Researcher: How does a small helical binder grip a surface where acidic side chains lie beside aromatic and aliphatic ones? That is the problem at this site on a DUF4913 domain-containing protein from Actinomyces.

The target sequence is: MSTHTHAESTADAAENPPLQYQTVAEFVEDYIASVYNRPVTQHGTHWCPMWWYHAEAVEIFMGLWQSWEHMRVNDGPCWLVKWKTYYFYSLMREVTGPEGPFYGCSPREGHAEPEHPDGMPVEAAPVDVFTPRE

The starting minibinder, 79 residues long, is: SRIERQIEAVKRIKAALPPEDRESLEALSLLLKQLEYFKRRGRPEYGSQVIDGVARYLERRGASPSLIRALRRAANIPN

Modelled complex:
């Protein structure tokens, strides 16, 4: 008969737990795309099937995946409602919205190059202006 | 560094692709741009994630199993 050693397997599970999704791509493809299936319209939801092309989307999806895995283990039976309320819907509106990184992309035509493929143009700030005085 | 070894591995994989495989060549070119971006941004931990994303994408589109295995090996390069 096995001993009850669940404490050591659950106590530090957050550092090295059994994941439900092994990568962010698995999470996006097998969870997000299924549960956030919305019509793609010019003034509504936008989607890029090559989402990894968008660093902002990668960072948001990484955060969504990591919080999903963390809260699933640590936040009790209401974790999914909390996760959806606190993170999922607001971040998905940002990433798929008409002002988000997927604007100009579509499921049919794929990834479209952004207006500024190297990032928003900037000039280097003068160092003296932003050097702390203390 | 791990992400620098990943970039070199993906460059070798791309160089071995037949020139007529335009879809895989385009995907790997774009993957290299993303890996360089995350290296430059100090986020090397994202390297494996974006390689895996490209591997899964190409697999669904029917790319050869040998290409997919090579990409997966690159994604899993040890630290």
């Amino acid at each position: 008969m096995s001993t009850h050693t669940h404490a050591e397997s659950t106590a530090d599970a957050a550092e090295n737990p059994p994941l439900q999704y092994q990568t962010v791509a698995e999470f996006v493809e097998d969870y997000i795309a299924s549960v956030y299936n919305r019509p793609v319209t010019q003034h509504g939801t936008h989607w890029c099937p090559m989402w990894w092309y968008h660093a902002e989307a990668v960072e948001i999806f990484m955060g969504l995946w990591q919080s999903w895995e963390h809260m699933r283990v640590n936040d009790g039976p209401c974790w999914l409602v909390k996760w959806k309320t606190y993170y999922f819907y607001s971040l998905m509106r940002e990433v798929t919205g008409p002002e988000g990184p997927f604007y100009g992309c579509s499921p049919r035509e794929g990834h479209a190059e952004p207006e500024h493929p190297d990032g928003m143009p900037v000039e280097a700030a003068p160092v003296d202006v932003f050097t702390p005085r203390e | 560094s791990r992400i620098e070894r990943q970039i070199e591995a993906v460059k070798r994989i791309k160089a071995a692709l037949p020139p007529e495989d335009r879809e895989s060549l385009e995907a790997l070119s774009l993957l290299l741009k993303q890996l360089e971006y995350f290296k430059r941004r100090g986020r090397p931990e994202y390297g494996s994630q974006v390689i895996d994303g490209v591997a899964r994408y190409l697999e669904r589109r029917g790319a050869s199993p040998s290409l997919i295995r090579a990409l997966r090996r690159a994604a899993n390069i040890p630290n």

Modeller: Every structure and binding effect here is computed, not measured. Each candidate is compared with its parent, the best design so far.

Researcher: Binder Arg56, on helix 3, lies against target Ala25, Glu26 and Glu29 and forms salt bridges with Glu29 and Asp30. True or false: Arg56Gln strengthens binding.

Modeller: False; predicted binding gets far weaker. No reliable pose emerges, but a neutral amide presumably cannot replace a positive charge among these carboxylates.

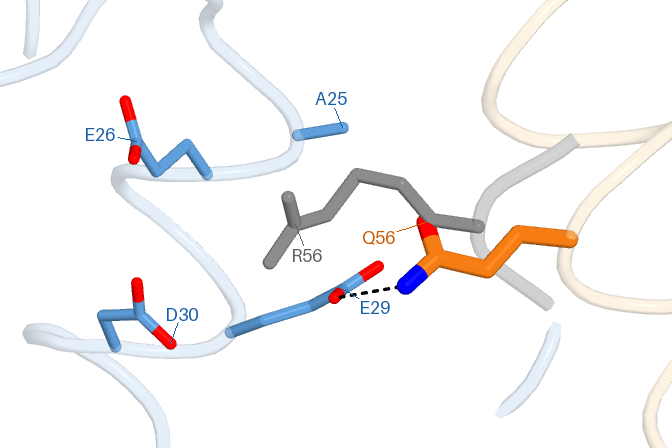
Arg56Gln beside target Ala25, Glu26, Glu29 and Asp30, with the old side chain gray, the new one orange and target residues blue. Only one of the repeated predictions is pictured each time, with dashes for its possible hydrogen bonds; the discussion ignores those that don't recur across predictions.

Researcher: Binder Gly53, on helix 3, just grazes target Ala25 and Trp52. Can you tell me whether Gly53Tyr improves or worsens binding?

Modeller: It worsens predicted binding. The candidate's placement is uncertain; there may be no room for a ring where the helix approaches the target.

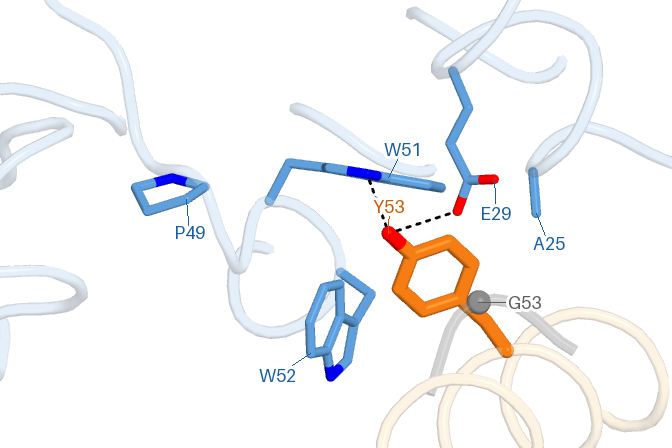
Gly53Tyr with target Ala25, Glu29, Pro49, Trp51 and Trp52.

Researcher: Binder Arg60, further along helix 3, pairs with target Glu29. Would one anticipate Arg60Glu binding less well than the parent?

Modeller: Yes, weaker binding is anticipated. The geometry is unresolved, but reversing the charge likely turns attraction into repulsion.

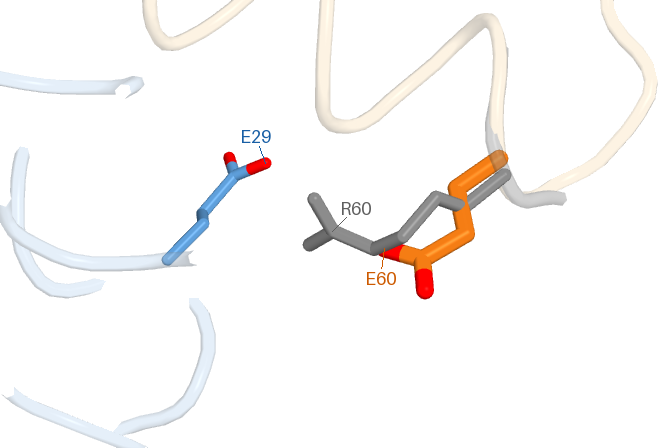
Arg60Glu with target Glu29.

Researcher: Binder Tyr46, on helix 3, rests on target Val58, Glu59 and Met62. How does Tyr46Glu change affinity?

Modeller: It is predicted to lower it sharply, leaving no trustworthy pose. Glutamate probably gives up the ring's packing while bringing negative charge near target Glu59.

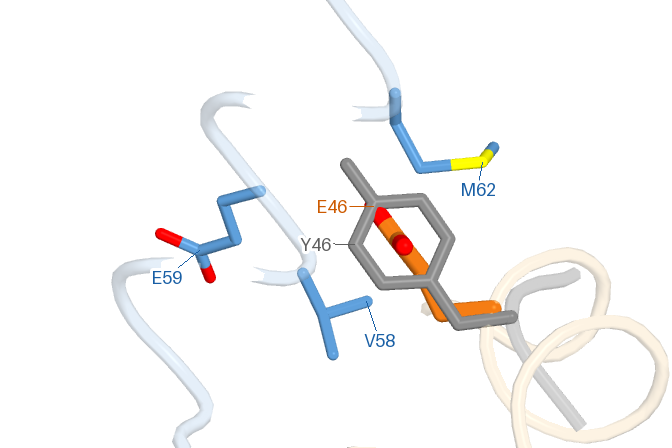
Tyr46Glu with target Val58, Glu59 and Met62.

Researcher: Tell me plainly whether Arg56Lys, replacing the binder's partner for target Glu29 and Asp30, helps or harms binding.

Modeller: It harms predicted binding greatly, and the complex is poorly defined. Charge alone seems insufficient; arginine's reach and branched hydrogen-bonding group may both matter.

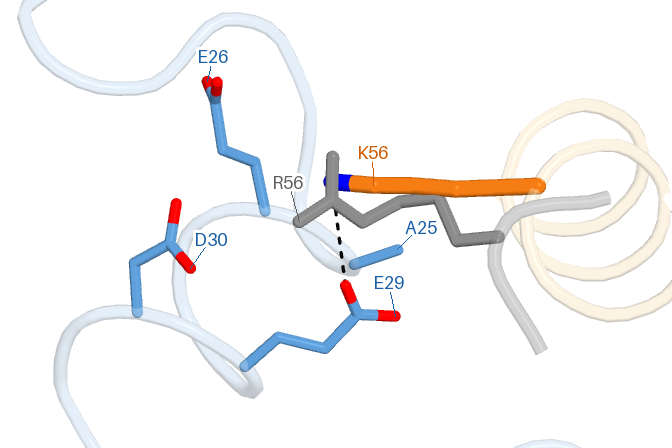
Arg56Lys with target Ala25, Glu26, Glu29 and Asp30.

Researcher: Binder Ala75, on helix 4, makes no lasting contact with the target. True or false: Ala75Glu strengthens binding.

Modeller: True, predicted binding improves, and this candidate becomes the parent. Glu75 has no consistent target contact either. Binder Gln34 gains packing against target Ala55, but the contacts do not clearly explain the result.

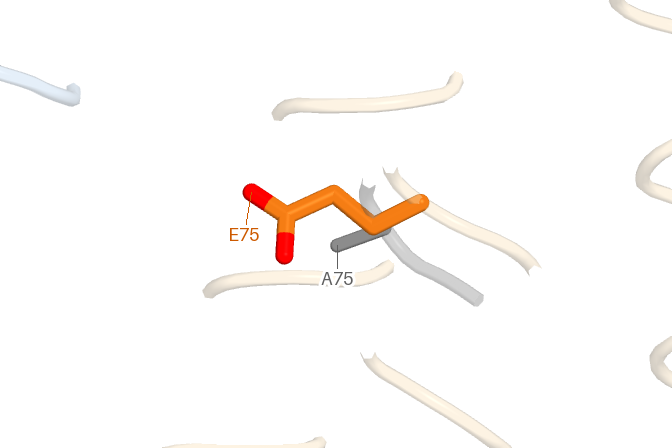
Ala75Glu, with no target residue near enough to draw.

Researcher: In this parent, binder Arg56 still lies along target Ala25 and Glu26 and pairs with Glu29. Does Arg56Phe improve or worsen binding?

Modeller: It worsens modelled binding severely. No dependable pose results, though a ring evidently offers no charge to pair with target Glu29, which is the likely cost.

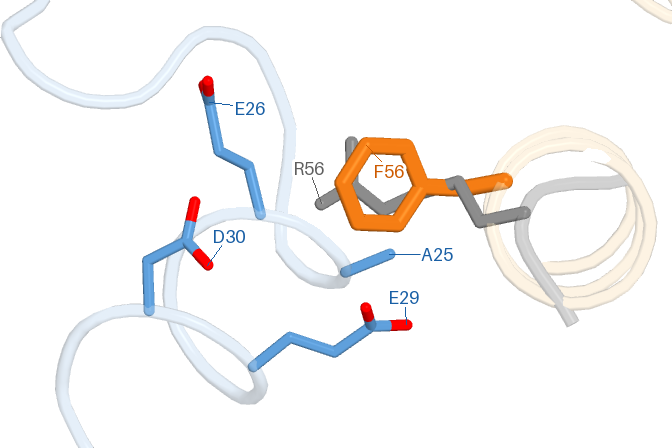
Arg56Phe with target Ala25, Glu26, Glu29 and Asp30.

Researcher: Would one anticipate weaker binding from Arg56Thr, at that same contact with target Glu29?

Modeller: Yes, far weaker binding is anticipated. Its contacts cannot be assigned, but threonine is short, uncharged and less suited to helices, any of which could contribute.

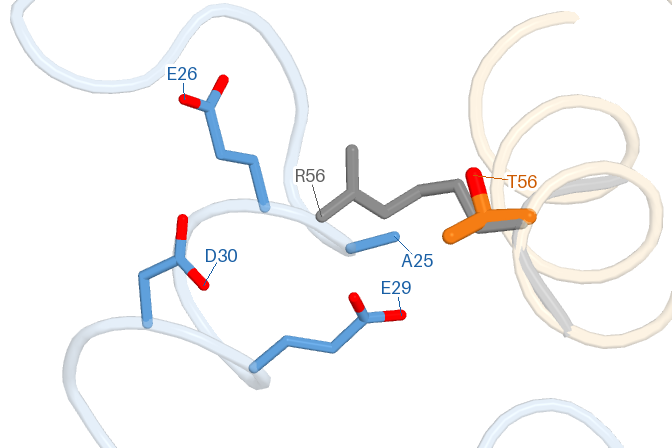
Arg56Thr laid onto the parent's pose, with target Ala25, Glu26, Glu29 and Asp30.

Researcher: Binder Leu30, on helix 2, leans on target Tyr53. How does Leu30Lys change affinity?

Modeller: It is predicted to raise it, and Lys30 joins Glu75 in the parent. Lysine keeps the contact with target Tyr53 and adds a salt bridge to target Glu113. Its methylene chain probably stands in for leucine while its amine reaches the acid.

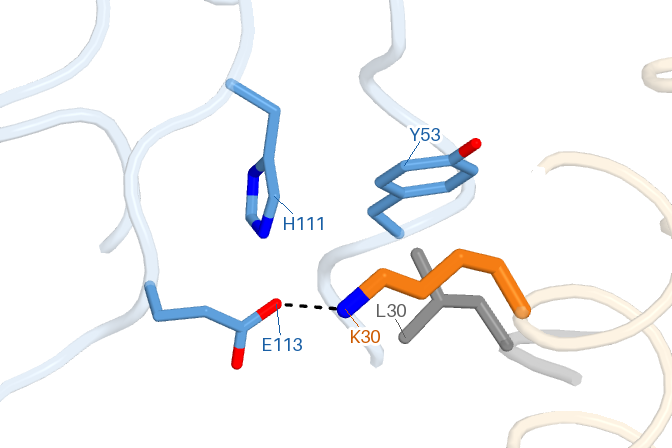
Leu30Lys with target Tyr53, His111 and Glu113.

Researcher: With Lys30 in place, binder Arg56 keeps its contacts with target Ala25, Glu26 and Glu29. Tell me plainly whether Arg56Phe helps or harms in this background.

Modeller: It harms predicted binding badly, with no settled pose. The salt bridge on helix 2 apparently cannot compensate for losing this one.

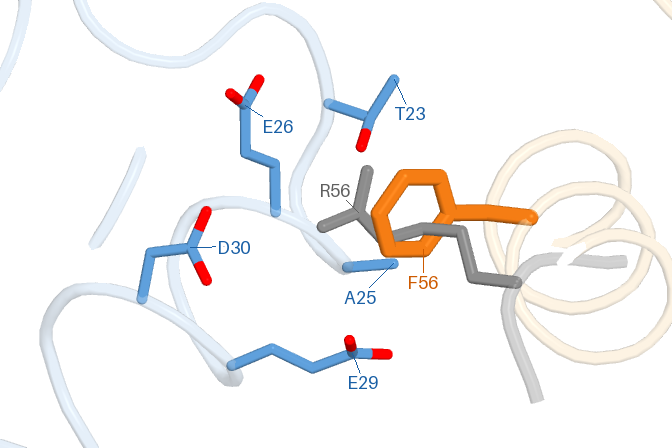
Arg56Phe with target Thr23, Ala25, Glu26, Glu29 and Asp30.

Researcher: Binder Lys30 touches target Tyr53 and pairs with Glu113. True or false: Lys30Tyr strengthens binding.

Modeller: False; predicted binding is essentially unchanged, so lysine stays. Tyrosine sits against target Tyr53 and His111 and hydrogen-bonds to His111 and Glu113, which plausibly offsets the lost salt bridge.

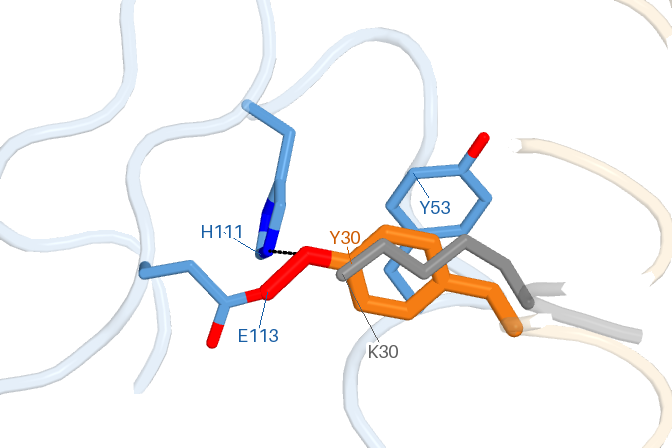
Lys30Tyr with target Tyr53, His111 and Glu113.

Researcher: Binder Phe38, on helix 2, covers target Ala55, Val58 and Glu59. Can you tell me whether Phe38Met improves or worsens binding?

Modeller: It worsens computed binding. Methionine retains only target Val58, suggesting that a broad ring spans this patch better than a slender, flexible chain.

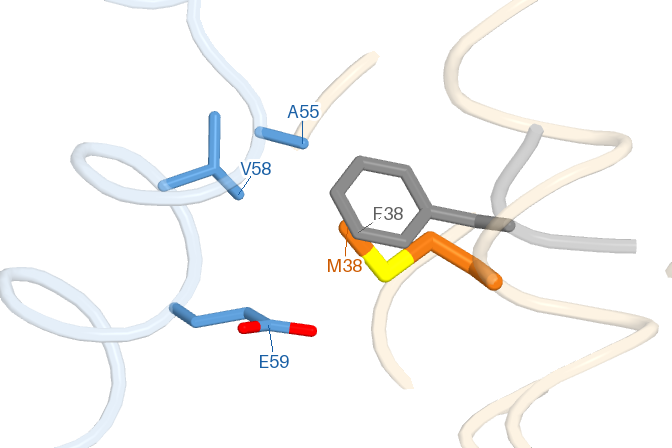
Phe38Met with target Ala55, Val58 and Glu59.

Researcher: Binder Tyr46 now contacts target Glu59 and Met62. Would one anticipate Tyr46Asn binding less well than the parent?

Modeller: Yes, much weaker binding is anticipated. Asparagine only brushes target Met62. Since neutral and acidic replacements both fare badly, losing the ring's packing is the likely common cause.

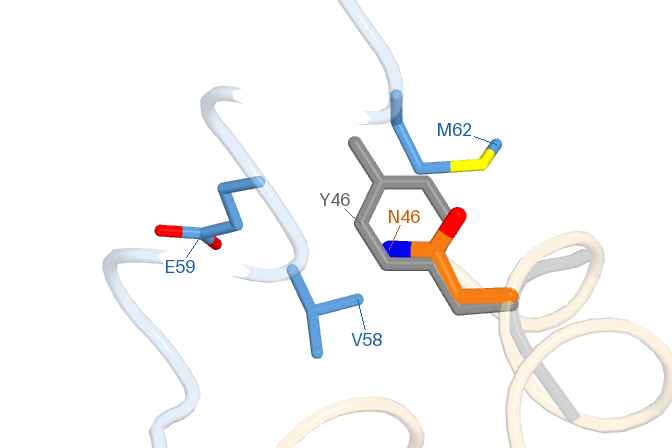
Tyr46Asn with target Val58, Glu59 and Met62.

Researcher: Binder Val54, on helix 3, sits against target Trp52. How does Val54Ala change affinity?

Modeller: It is predicted to raise it greatly, and Ala54 is carried forward. Alanine still touches target Trp52, and the backbone of binder Gly53 now hydrogen-bonds to that tryptophan. Binder Lys30 gains packing against target Met50 and Trp52, while binder Gln49 loses touch with target Trp65. The smaller, helix-favoring residue probably lets the binder settle closer.

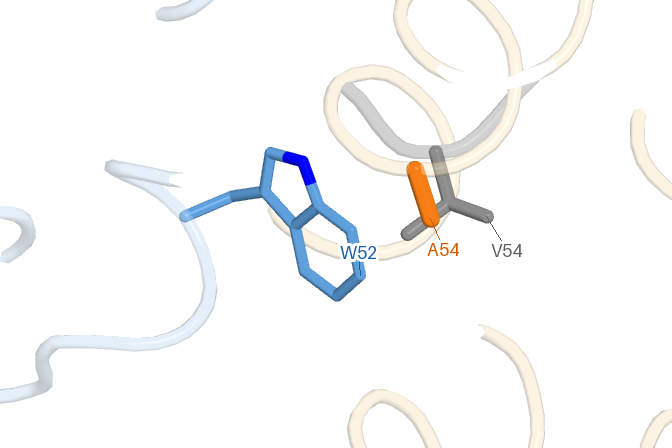
Val54Ala with target Trp52.

Researcher: Binder Lys33, on helix 2, lies against target Tyr53, hydrogen-bonds to it and pairs with target Asp118. Tell me plainly whether Lys33Leu helps or harms.

Modeller: It harms predicted binding. Leucine makes no persistent target contact. Binder Lys30 also loses target Met50 and Trp52, and binder Gln34 its packing against target Tyr53. New contacts from binder Ala27 to target Trp52 and binder Gln49 to target Trp65 apparently cannot make up for these losses and the missing amine.

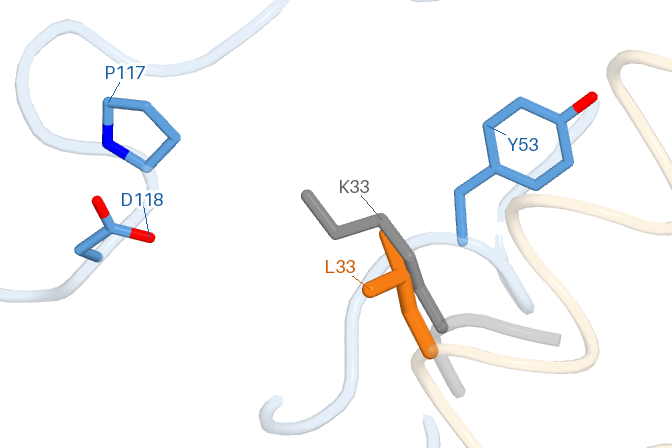
Lys33Leu with target Tyr53, Pro117 and Asp118.

Researcher: Binder Gln34, on helix 2, hydrogen-bonds to the backbone of target Trp52 and Tyr53 and nestles against Tyr53 and Ala55. True or false: Gln34Trp strengthens binding.

Modeller: False; predicted binding gets far weaker. Tryptophan contacts target Tyr53, His54 and Ala55 but keeps only the backbone bond to Trp52. Binder Lys30, Phe38 and Tyr46 lose target Met50, Ala55 and Val58, respectively, so the bulky ring may be levering the surfaces apart.

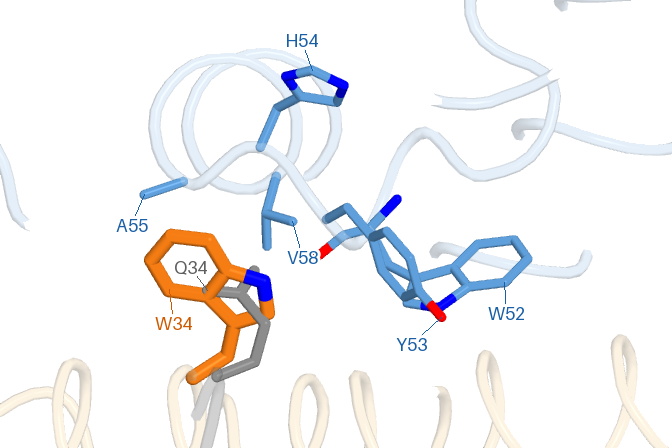
Gln34Trp with target Trp52, Tyr53, His54, Ala55 and Val58.

Researcher: Which candidate is best overall?

Modeller: Leu30Lys/Val54Ala/Ala75Glu, which is predicted to bind far better than the start and has a confidently modelled interface.

Its sequence is: SRIERQIEAVKRIKAALPPEDRESLEALSKLLKQLEYFKRRGRPEYGSQVIDGAARYLERRGASPSLIRALRRAENIPN

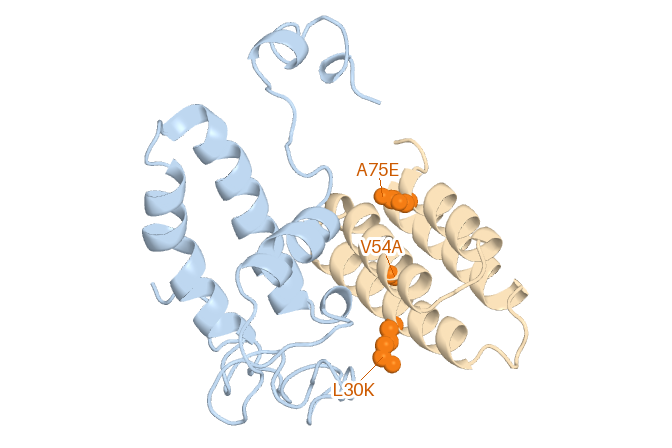
The final complex, with the target pale blue, the binder pale orange and the Leu30Lys/Val54Ala/Ala75Glu side chains as orange spheres.

Researcher: What does this target want from a binder?

Modeller: The predictions favor an interface carried by binder helices 2 and 3, with positive side chains facing the target's acids. They favor arginine specifically at 56, facing target Glu29 and Asp30, along with Arg60 for Glu29 and Lys33 for Asp118. Binder position 30 suits lysine or tyrosine, either of which packs against target Tyr53 while reaching Glu113.

They also favor rings at binder positions 38 and 46, over the target helix bearing Ala55, Val58 and Met62, and glutamine at 34 to bond with the target backbone. Beside target Trp52, small binder residues do best: glycine at 53 and alanine at 54. Binder Glu75 is favored for reasons that remain unclear.

The predictions argue against replacing binder Arg56, even with lysine, and against an acid at 60, leucine at 33, giving up the rings at 38 or 46, or adding bulky rings at 34 or 53.